The target is thiamine-phosphate kinase from Akkermansia muciniphila.

Target sequence: MALTGEVEEGKAVLRSTARAGDLIAVTGTLGGSFPTGHHLSFMPRVREGGILAASGVATSMMDLSDGLGTDLPRLAAASGLGFRIHEELLPVRPGFTAAQAVGDGEDYELLVTFRPGDRERAARLAAEHFPETPLTVIGEMTAETASALPPGYRHFS

Starting nanobody, numbered sequentially rather than by an antibody scheme: QVQLVEYGGGSVQAGGYLRLSCVASGSISSIFMMGWYRQAPGKERELVASIPRSGYTTYADSVKGRFTISRDNAKNTVYLQMNSLKPEDTAVYYCAADGPNLFARSYWGQGTQVTVSS

A model of the two together, with the target as the first chain:
């Protein structure tokens, strides 16, 4: 567990603290972690998460370990919210598909939410502290609990 | 490149209304989010309302119930209907457009002045 729960270092960012209207963003790229060996060689996004949490920009955060299609619904449920994801915005690893980006798992990228009004502040922090780690908006949290993952991308065990 | 042009600013008495519009042109396929920001003298620019491509609107607490943002994708235009205006709504209002990549720059209009007299 990377950056969820109550951390003793000051500011804690929970899975349950997203707000309706928040932008949903992910670090890096998604999909294809197992075929490329990414899951074996990747370092967790601990530094990126720490910066986003300490700044107060992140309203909620978690690692993508089971895949976006599994982890995002968990974060949304924990916050009492729904979400809408825009398939065309997904940062899909080159050579892979949006379905793989949603369903493959073992990405170990961060899933983070933040207020739309904090977009510029989030961008400034990312550029200052981790300019090599892309941060891409892929959708928004909604007050309605109906979620809008692309059909057929649901990933349940 | 994306260009944004705001229309509809002006002066009005408290309790009045105004409707702002923002017309987008250029490479608009890259735009995910549009919104209205405002900046009063001596204050930081703040988000007033935002509307992503999906249409899920978000508002600053200070304007909820009084302002409505809407989007006409066929005309590439975003509107801000401002009702029950208060003197504290006095500011320059800016239209903004964003793509999904946080490292890419945002696009901004020139701004339009809204002045609300008591």
């Amino acid at each position: 567990m990377a950056l969820t729960g109550e951390v003793e270092e000051g500011k804690a960012v929970l899975r349950s603290t997203a707000r309706a209207g928040d932008l949903i963003a992910v670090t890096g790229t998604l999909g294809g972690s197992f075929p490329t060996g990414h899951h074996l060689s990747f370092m967790p996004r601990v530094r990126e998460g720490g910066i986003l949490a300490a700044s107060g920009v992140a309203t909620s955060m978690m690692d993508l370990s089971d895949g976006l299609g599994t982890d995002l619904p968990r974060l949304a449920a924990a916050s009492g919210l729904g979400f809408r994801i825009h398939e065309e915005l997904l940062p899909v690893r080159p050579g892979f598909t949006a379905a793989q980006a949603v369903g493959d798992g073992e990405d170990y990228e961060l899933l983070v939410t933040f207020r739309p009004g904090d977009r510029e502040r989030a961008a400034r922090l990312a550029a200052e502290h981790f300019p090599e780690t892309p941060l891409t908006v892929i959708g928004e949290m909604t007050a309605e609990t109906a979620s809008a993952l692309p059909p057929g991308y649901r990933h349940f065990s | 490149q994306v260009q944004l042009v705001e229309y509809g600013g002006g002066s009005v008495q408290a309790g009045g209304y105004l409707r702002l519009s923002c017309v987008a042109s250029g490479s608009i396929s890259s735009i995910f989010m549009m919104g209205w920001y405002r900046q009063a003298p001596g204050k930081e620019r703040e988000l007033v309302a935002s509307i992503p491509r999906s249409g899920y609107t978000t508002y600053a607490d200070s304007v909820k119930g009084r302002f409505t943002i809407s989007r006409d994708n066929a005309k590439n235009t975003v509107y801000l209907q401002m009702n029950s205006l208060k003197p504290e709504d006095t500011a320059v209002y800016y239209c903004a457009a964003d793509g999904p990549n946080l490292f890419a720059r945002s696009y901004w209009g020139q701004g339009t002045q809204v002045t609300v007299s008591s």

All structures here are predicted, and every effect on binding is judged from those models rather than measured.

The first mutant is Arg53Gly/Thr58Leu, in the nanobody's CDR2. In the parent, Arg53 forms a salt bridge with the target's Glu88, and Thr58 rests against its Pro116. Modelled in complex with the target, the double mutant seems a weaker binder, so the parent stays. Gly53 makes no lasting contact, while Leu58 keeps Pro116 and also reaches the target's Gly21. The lost salt bridge is a plausible cause, but I cannot separate it from the effect of the leucine.

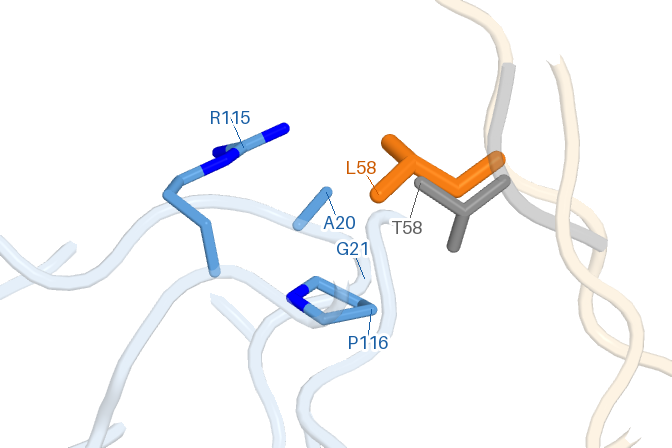
Thr58Leu near the target's Gly21 and Pro116, with the old side chain in gray, the new one in orange and target residues in blue. Here and below, any dashes link polar atoms that lie close in one sampled model; a bond that most other predictions lack is treated as absent in the text.

Phe32Lys changes a CDR1 ring that lies against the target's His86, Leu89 and Val137. Computed against the parent, the outcome is strongly negative for binding. The model no longer places the nanobody reliably, so there are no new contacts to read. Presumably a flexible, charged side chain is a poor cover for this largely nonpolar patch.

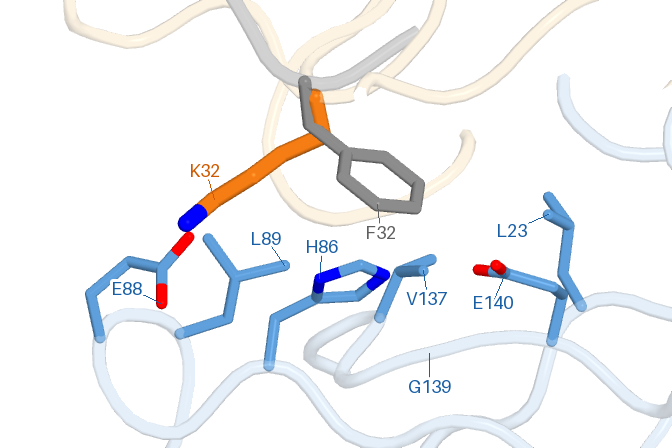
Phe32Lys laid onto the parent's pose, with the target's His86, Leu89 and Val137.

Tyr56Phe removes a hydroxyl from CDR2. The tyrosine sits against the target's Gly21, Glu140 and Thr142 and hydrogen-bonds to the backbone of its Ala143. The substitution is expected to lower affinity sharply. Phe56 touches only Ala20 and Gly21 on the target, and the binder's Thr58 comes away from Pro116. I infer that the hydroxyl anchors the ring, and with it the neighbouring stretch of the binder.

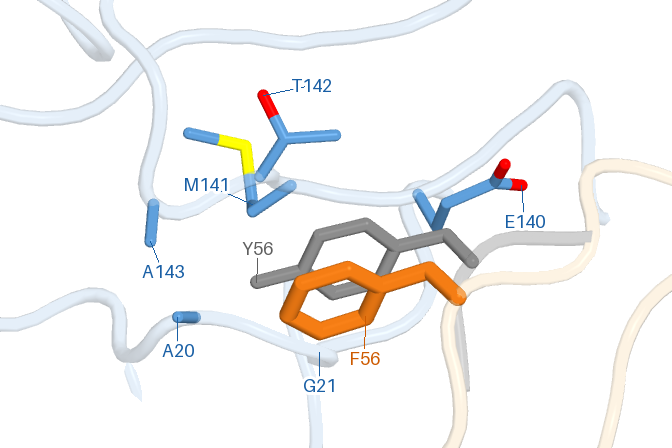
Tyr56Phe with the target's Ala20, Gly21, Glu140, Thr142 and Ala143.

Tyr56His replaces the same tyrosine, with its ring packing and its bond to the target's Ala143, by a smaller polar ring. My guess from the prediction is that it weakens binding greatly. No trustworthy arrangement of the complex emerges. Histidine can form hydrogen bonds but lacks tyrosine's reach, so the site probably needs both the ring and a polar group at the right distance.

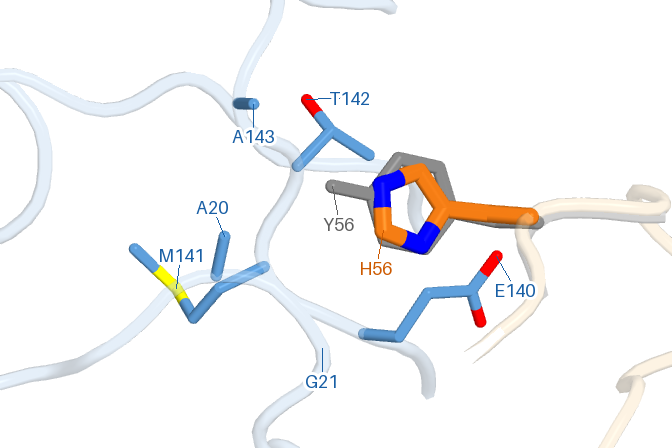
Tyr56His with the target's Gly21, Glu140, Thr142 and Ala143.

Pro52Ile alters a CDR2 residue that leans on the target's Glu140. In the modelled complex, this mutant seems no different as a binder, and the parent is kept. Ile52 still meets Glu140. Elsewhere, the binder's Met33, Thr58 and Pro100 pick up packing with the target's Pro116, Gly21 and Val137, respectively. The proline ring appears dispensable, and the added contacts bring no evident gain.

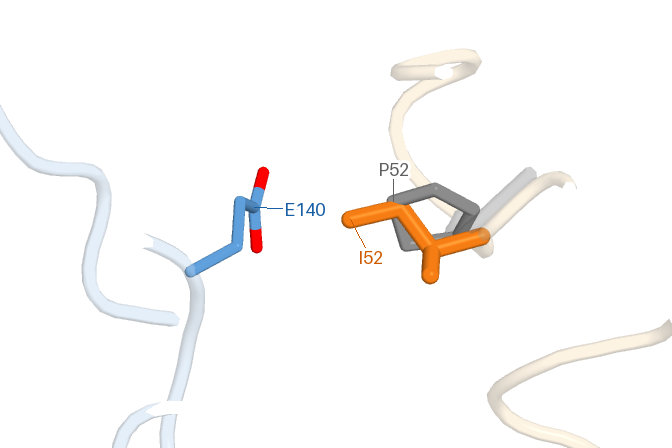
Pro52Ile beside the target's Glu140.

Leu102Ser takes us to CDR3. The leucine nestles among the target's Phe114, Arg119, Ala122, Ala123, Leu135 and Val137, and its backbone hydrogen-bonds to that of Leu135. Compared with the parent, the computed effect on binding is negative. Ser102 keeps the backbone bond and adds a side-chain bond to the same backbone, but packs only against Ala123 and Leu135. The binder also loses the salt bridge from its Asp98 to the target's Arg119, and its Phe103 leaves Ala126 and Ala127, although its Phe32 and Asn101 gain contacts. An extra hydrogen bond apparently cannot pay for an underfilled hydrophobic pocket.

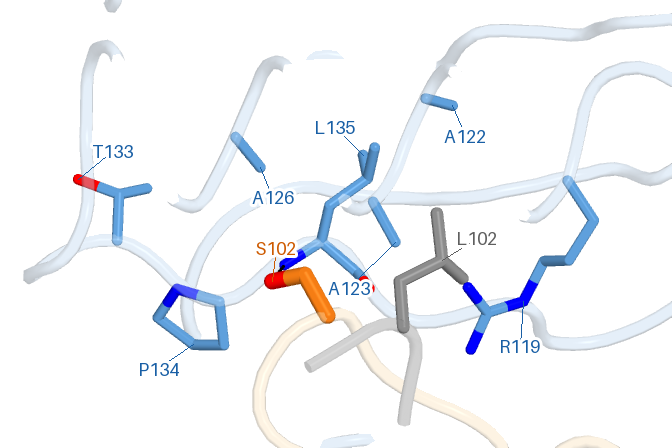
Leu102Ser with the target's Arg119, Ala122, Ala123 and Leu135.

Phe103Gln changes the next CDR3 residue, whose ring spans the target's helical Ala126 and Ala127 and the loop residues Pro131, Thr133 and Pro134. This substitution is expected to leave affinity intact, and it is not carried forward. Gln103 retains Ala126 and Pro131 and hydrogen-bonds to the backbone of the target's Phe130 and Thr133, while the binder's Phe32 gains a contact with Gly139. It looks like an even trade of packing for polar bonds, made possible by the loop's accessible backbone.

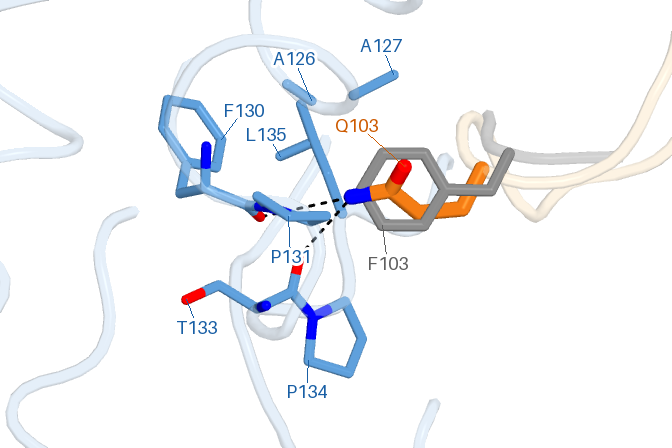
Phe103Gln with the target's Ala126, Phe130, Pro131 and Thr133.

Ser54Tyr puts a large ring in place of a CDR2 serine that hydrogen-bonds to the target's Glu140. Going by the model, I suspect it weakens binding severely. The prediction cannot settle on where the nanobody sits. Tyrosine has a hydroxyl too, but so much farther from the backbone that it probably cannot make the serine's bond, and the ring may crowd the target's surface.

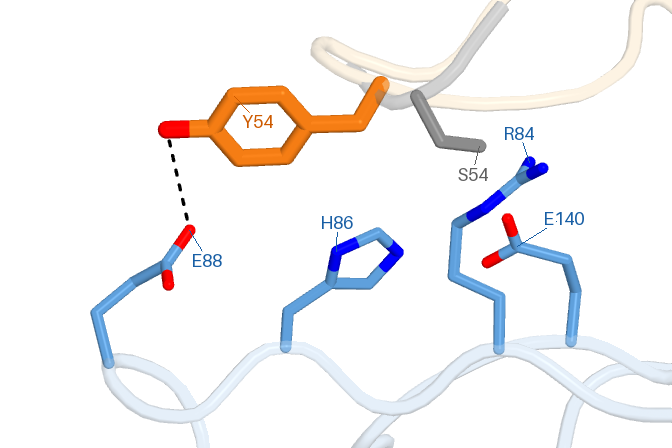
Ser54Tyr with the target's Arg84, His86, Glu88 and Glu140.

Tyr56Arg/Phe103Ser replaces both the tyrosine bonded to the target's Ala143 and the phenylalanine lying between its Ala126 and Pro134. Modelled with the target, this mutant appears a far weaker binder. Its placement is too uncertain to assign contacts. The other Tyr56 mutants suggest that losing the tyrosine could be enough, so this tells us little about serine at 103.

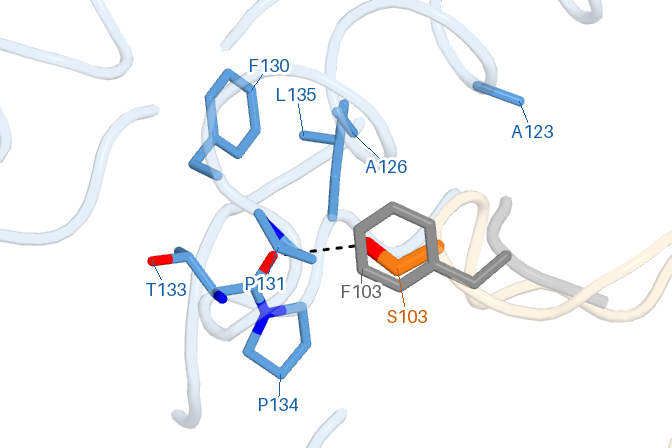
The Phe103Ser substitution of the double mutant, with the target's Ala126, Pro131, Thr133 and Pro134.

Leu102Pro returns to the leucine that fills the pocket by the target's Phe114 and pairs with the backbone of its Leu135. The computed outcome is heavily unfavorable for binding relative to the parent. The model finds no dependable docking. Proline has no amide hydrogen and restricts the backbone, so it may disrupt the pairing as well as the packing. That would explain why it fares worse than serine, which preserves the backbone bond.

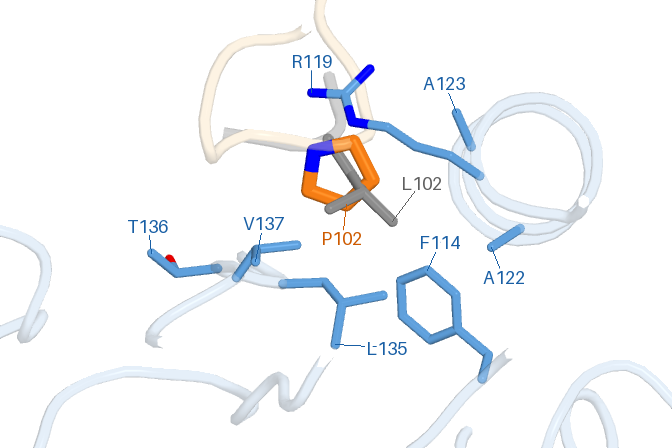
Leu102Pro with the target's Phe114, Ala122, Ala123, Leu135 and Val137.

Pro100Leu changes a CDR3 proline that contacts the target's Leu89 and makes a main-chain hydrogen bond with its Val137. Affinity is expected to fall steeply. Here too the position of the nanobody is left unresolved. Leucine is amply hydrophobic, so the likelier problem is shape: the proline may hold CDR3 in the conformation that pairs with the target's strand.

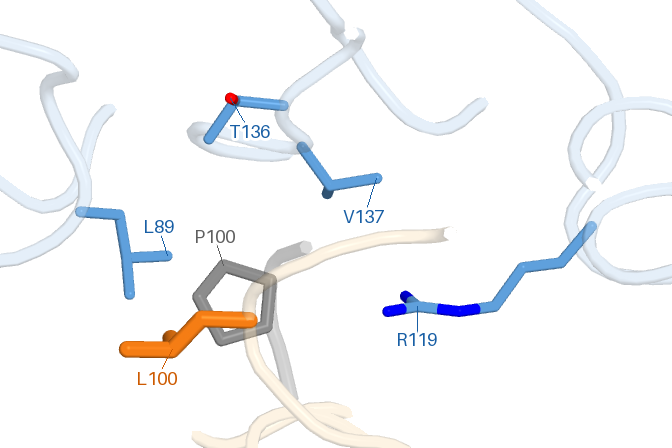
Pro100Leu with the target's Leu89, Thr136 and Val137.

Thr58Val swaps a hydroxyl for a methyl on the CDR2 residue resting against the target's Pro116. My reading of the prediction is that it strengthens binding, and this mutant becomes the parent. Val58 keeps Pro116 and adds the target's Gly21. A nonpolar group of nearly the same shape probably suits this surface better. Leu58 reached the same residues, so its poorer result may reflect either its larger size or the accompanying Arg53Gly.

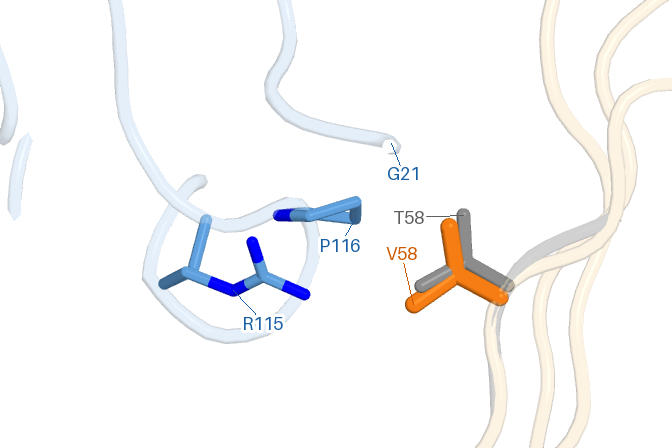
Thr58Val with the target's Gly21, Arg115 and Pro116.

Asp98Tyr/Phe103Ile is built on the Val58 parent. In CDR3, Asp98 packs against the target's Arg119 and forms a salt bridge with it, while Phe103 covers the patch from Ala126 to Pro134. In the model the mutant seems a weaker binder, and it is set aside. Tyr98 lies against Arg119 without the charge pairing, and Ile103 touches only Ala126 and Pro131. The binder's framework Arg45 also loses its salt bridge to the target's Glu120, and its Pro52 leaves Glu140. Isoleucine gives up packing without offering hydrogen bonds in return, but either substitution could be responsible.

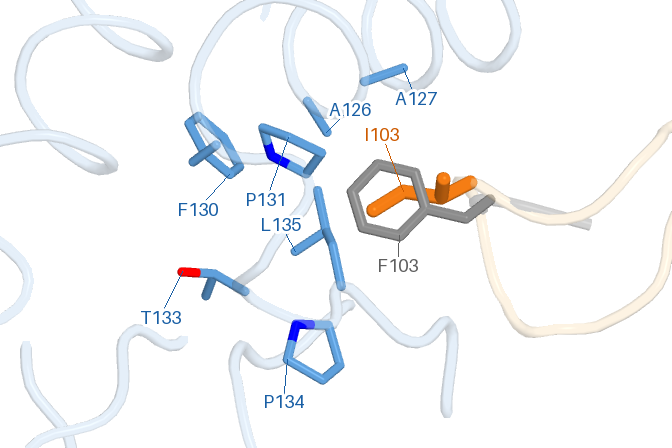
The Phe103Ile substitution of the double mutant, with the target's Ala126, Pro131, Thr133 and Pro134.

Asp98Ser alters only the aspartate paired with the target's Arg119. Computed against the parent, the outcome is flat for binding, so Asp98 stays. Ser98 still touches Arg119 and now hydrogen-bonds to it. The target's Glu120 loses its salt bridge with the binder's Arg45 but gains a hydrogen bond from the binder's Ser106, and the binder's Pro100 adds packing on Val137. Neither salt bridge seems essential when other polar contacts stand in.

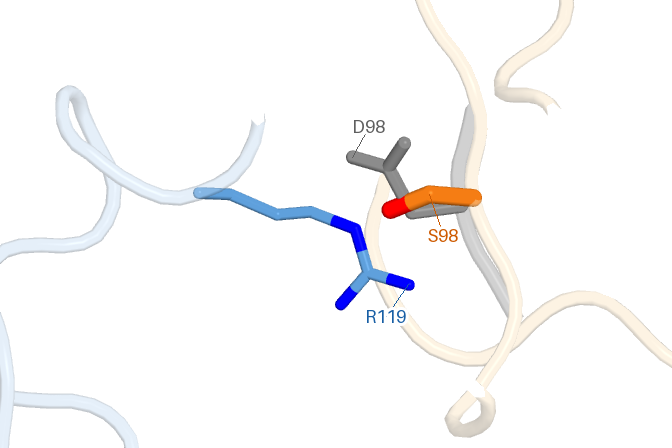
Asp98Ser beside the target's Arg119.

Phe103His/Ser106Thr changes the CDR3 ring lying over the target's Ala126, Ala127 and adjoining loop, together with a serine that only grazes its Arg119. The pair is expected to raise affinity, and both substitutions pass into the new parent. His103 packs against Ala126, Pro131 and Pro134 and hydrogen-bonds to the backbone of Thr133, while Thr106 has no persistent contact with the target. Histidine may combine some of phenylalanine's flat packing with glutamine's bonding to the backbone. Neither substitution is tested alone, however, and the threonine could contribute by shaping the loop.

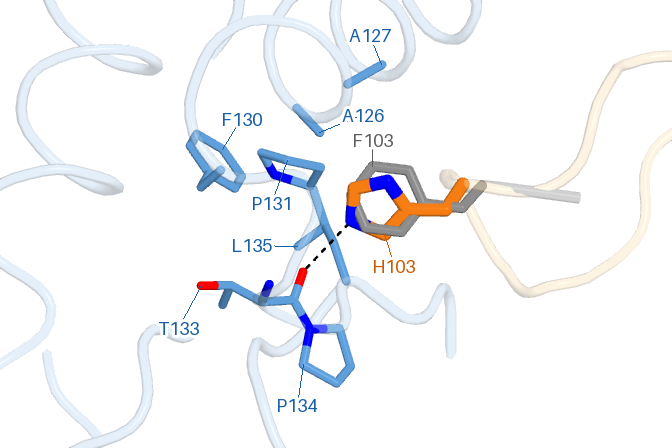
The Phe103His substitution of the double mutant, with the target's Ala126, Pro131, Thr133 and Pro134.

Pro52Leu revisits the CDR2 proline, which in this parent just brushes the target's Glu140. From the model, my guess is that it weakens binding, and the proline is retained. Leu52 packs against the target's Leu23 and Glu140, and the binder's Met33 gains a contact with Arg119. These contacts do not explain the decline. Isoleucine was neutral here in an earlier parent, so bulk alone is not an obvious answer either.

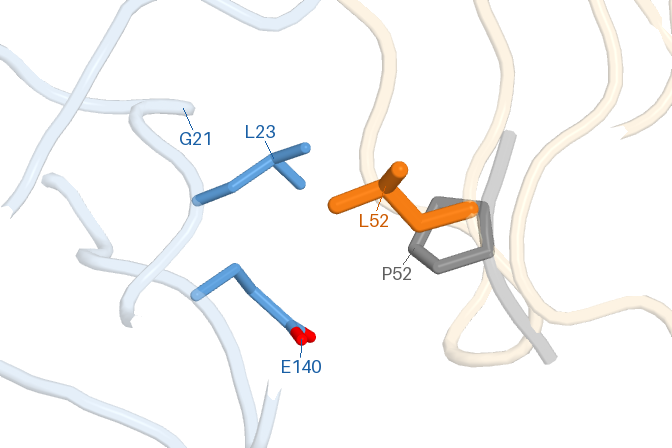
Pro52Leu with the target's Gly21, Leu23 and Glu140.

The best design overall is Thr58Val/Phe103His/Ser106Thr. Its interface is modelled with confidence, and it is predicted to bind far better than the starting nanobody.

Final sequence: QVQLVEYGGGSVQAGGYLRLSCVASGSISSIFMMGWYRQAPGKERELVASIPRSGYTVYADSVKGRFTISRDNAKNTVYLQMNSLKPEDTAVYYCAADGPNLHARTYWGQGTQVTVSS

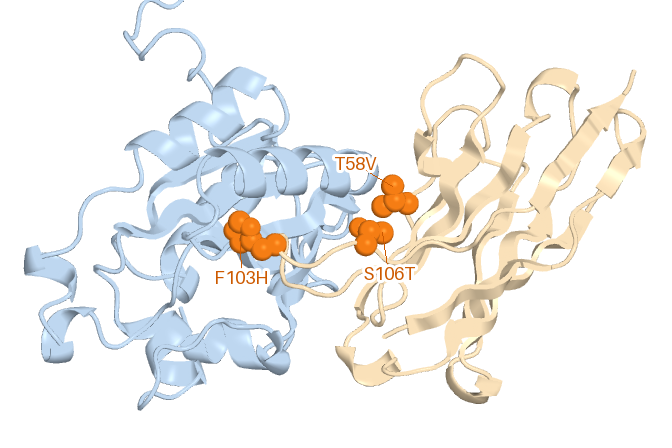
The whole final complex, with the target in pale blue, the binder in pale orange and the side chains that differ from the start as orange spheres.

For this target, the predictions favor a CDR3 that pairs with the backbone of its Leu135 and Val137, with the binder's Pro100 apparently setting the shape and Leu102 filling the hydrophobic pocket. They also favor the binder's Phe32 over the target's Leu89 and Val137, a small hydrogen-bonding Ser54 at Glu140, and Tyr56 with its hydroxyl reaching Ala143. At binder position 58, compact nonpolar valine does best against Gly21 and Pro116. Position 103 accepts polar side chains that bond to the target's loop backbone, with histidine, alongside Thr106, in the best design. Position 98 can meet the target's Arg119 with either aspartate or serine.

The models argue against lysine at binder position 32, a bulky ring at 54, the tested replacements for Tyr56, leucine at 100, and serine or proline at 102. They also give no reason to enlarge Pro52, where added contacts bring no predicted gain in binding.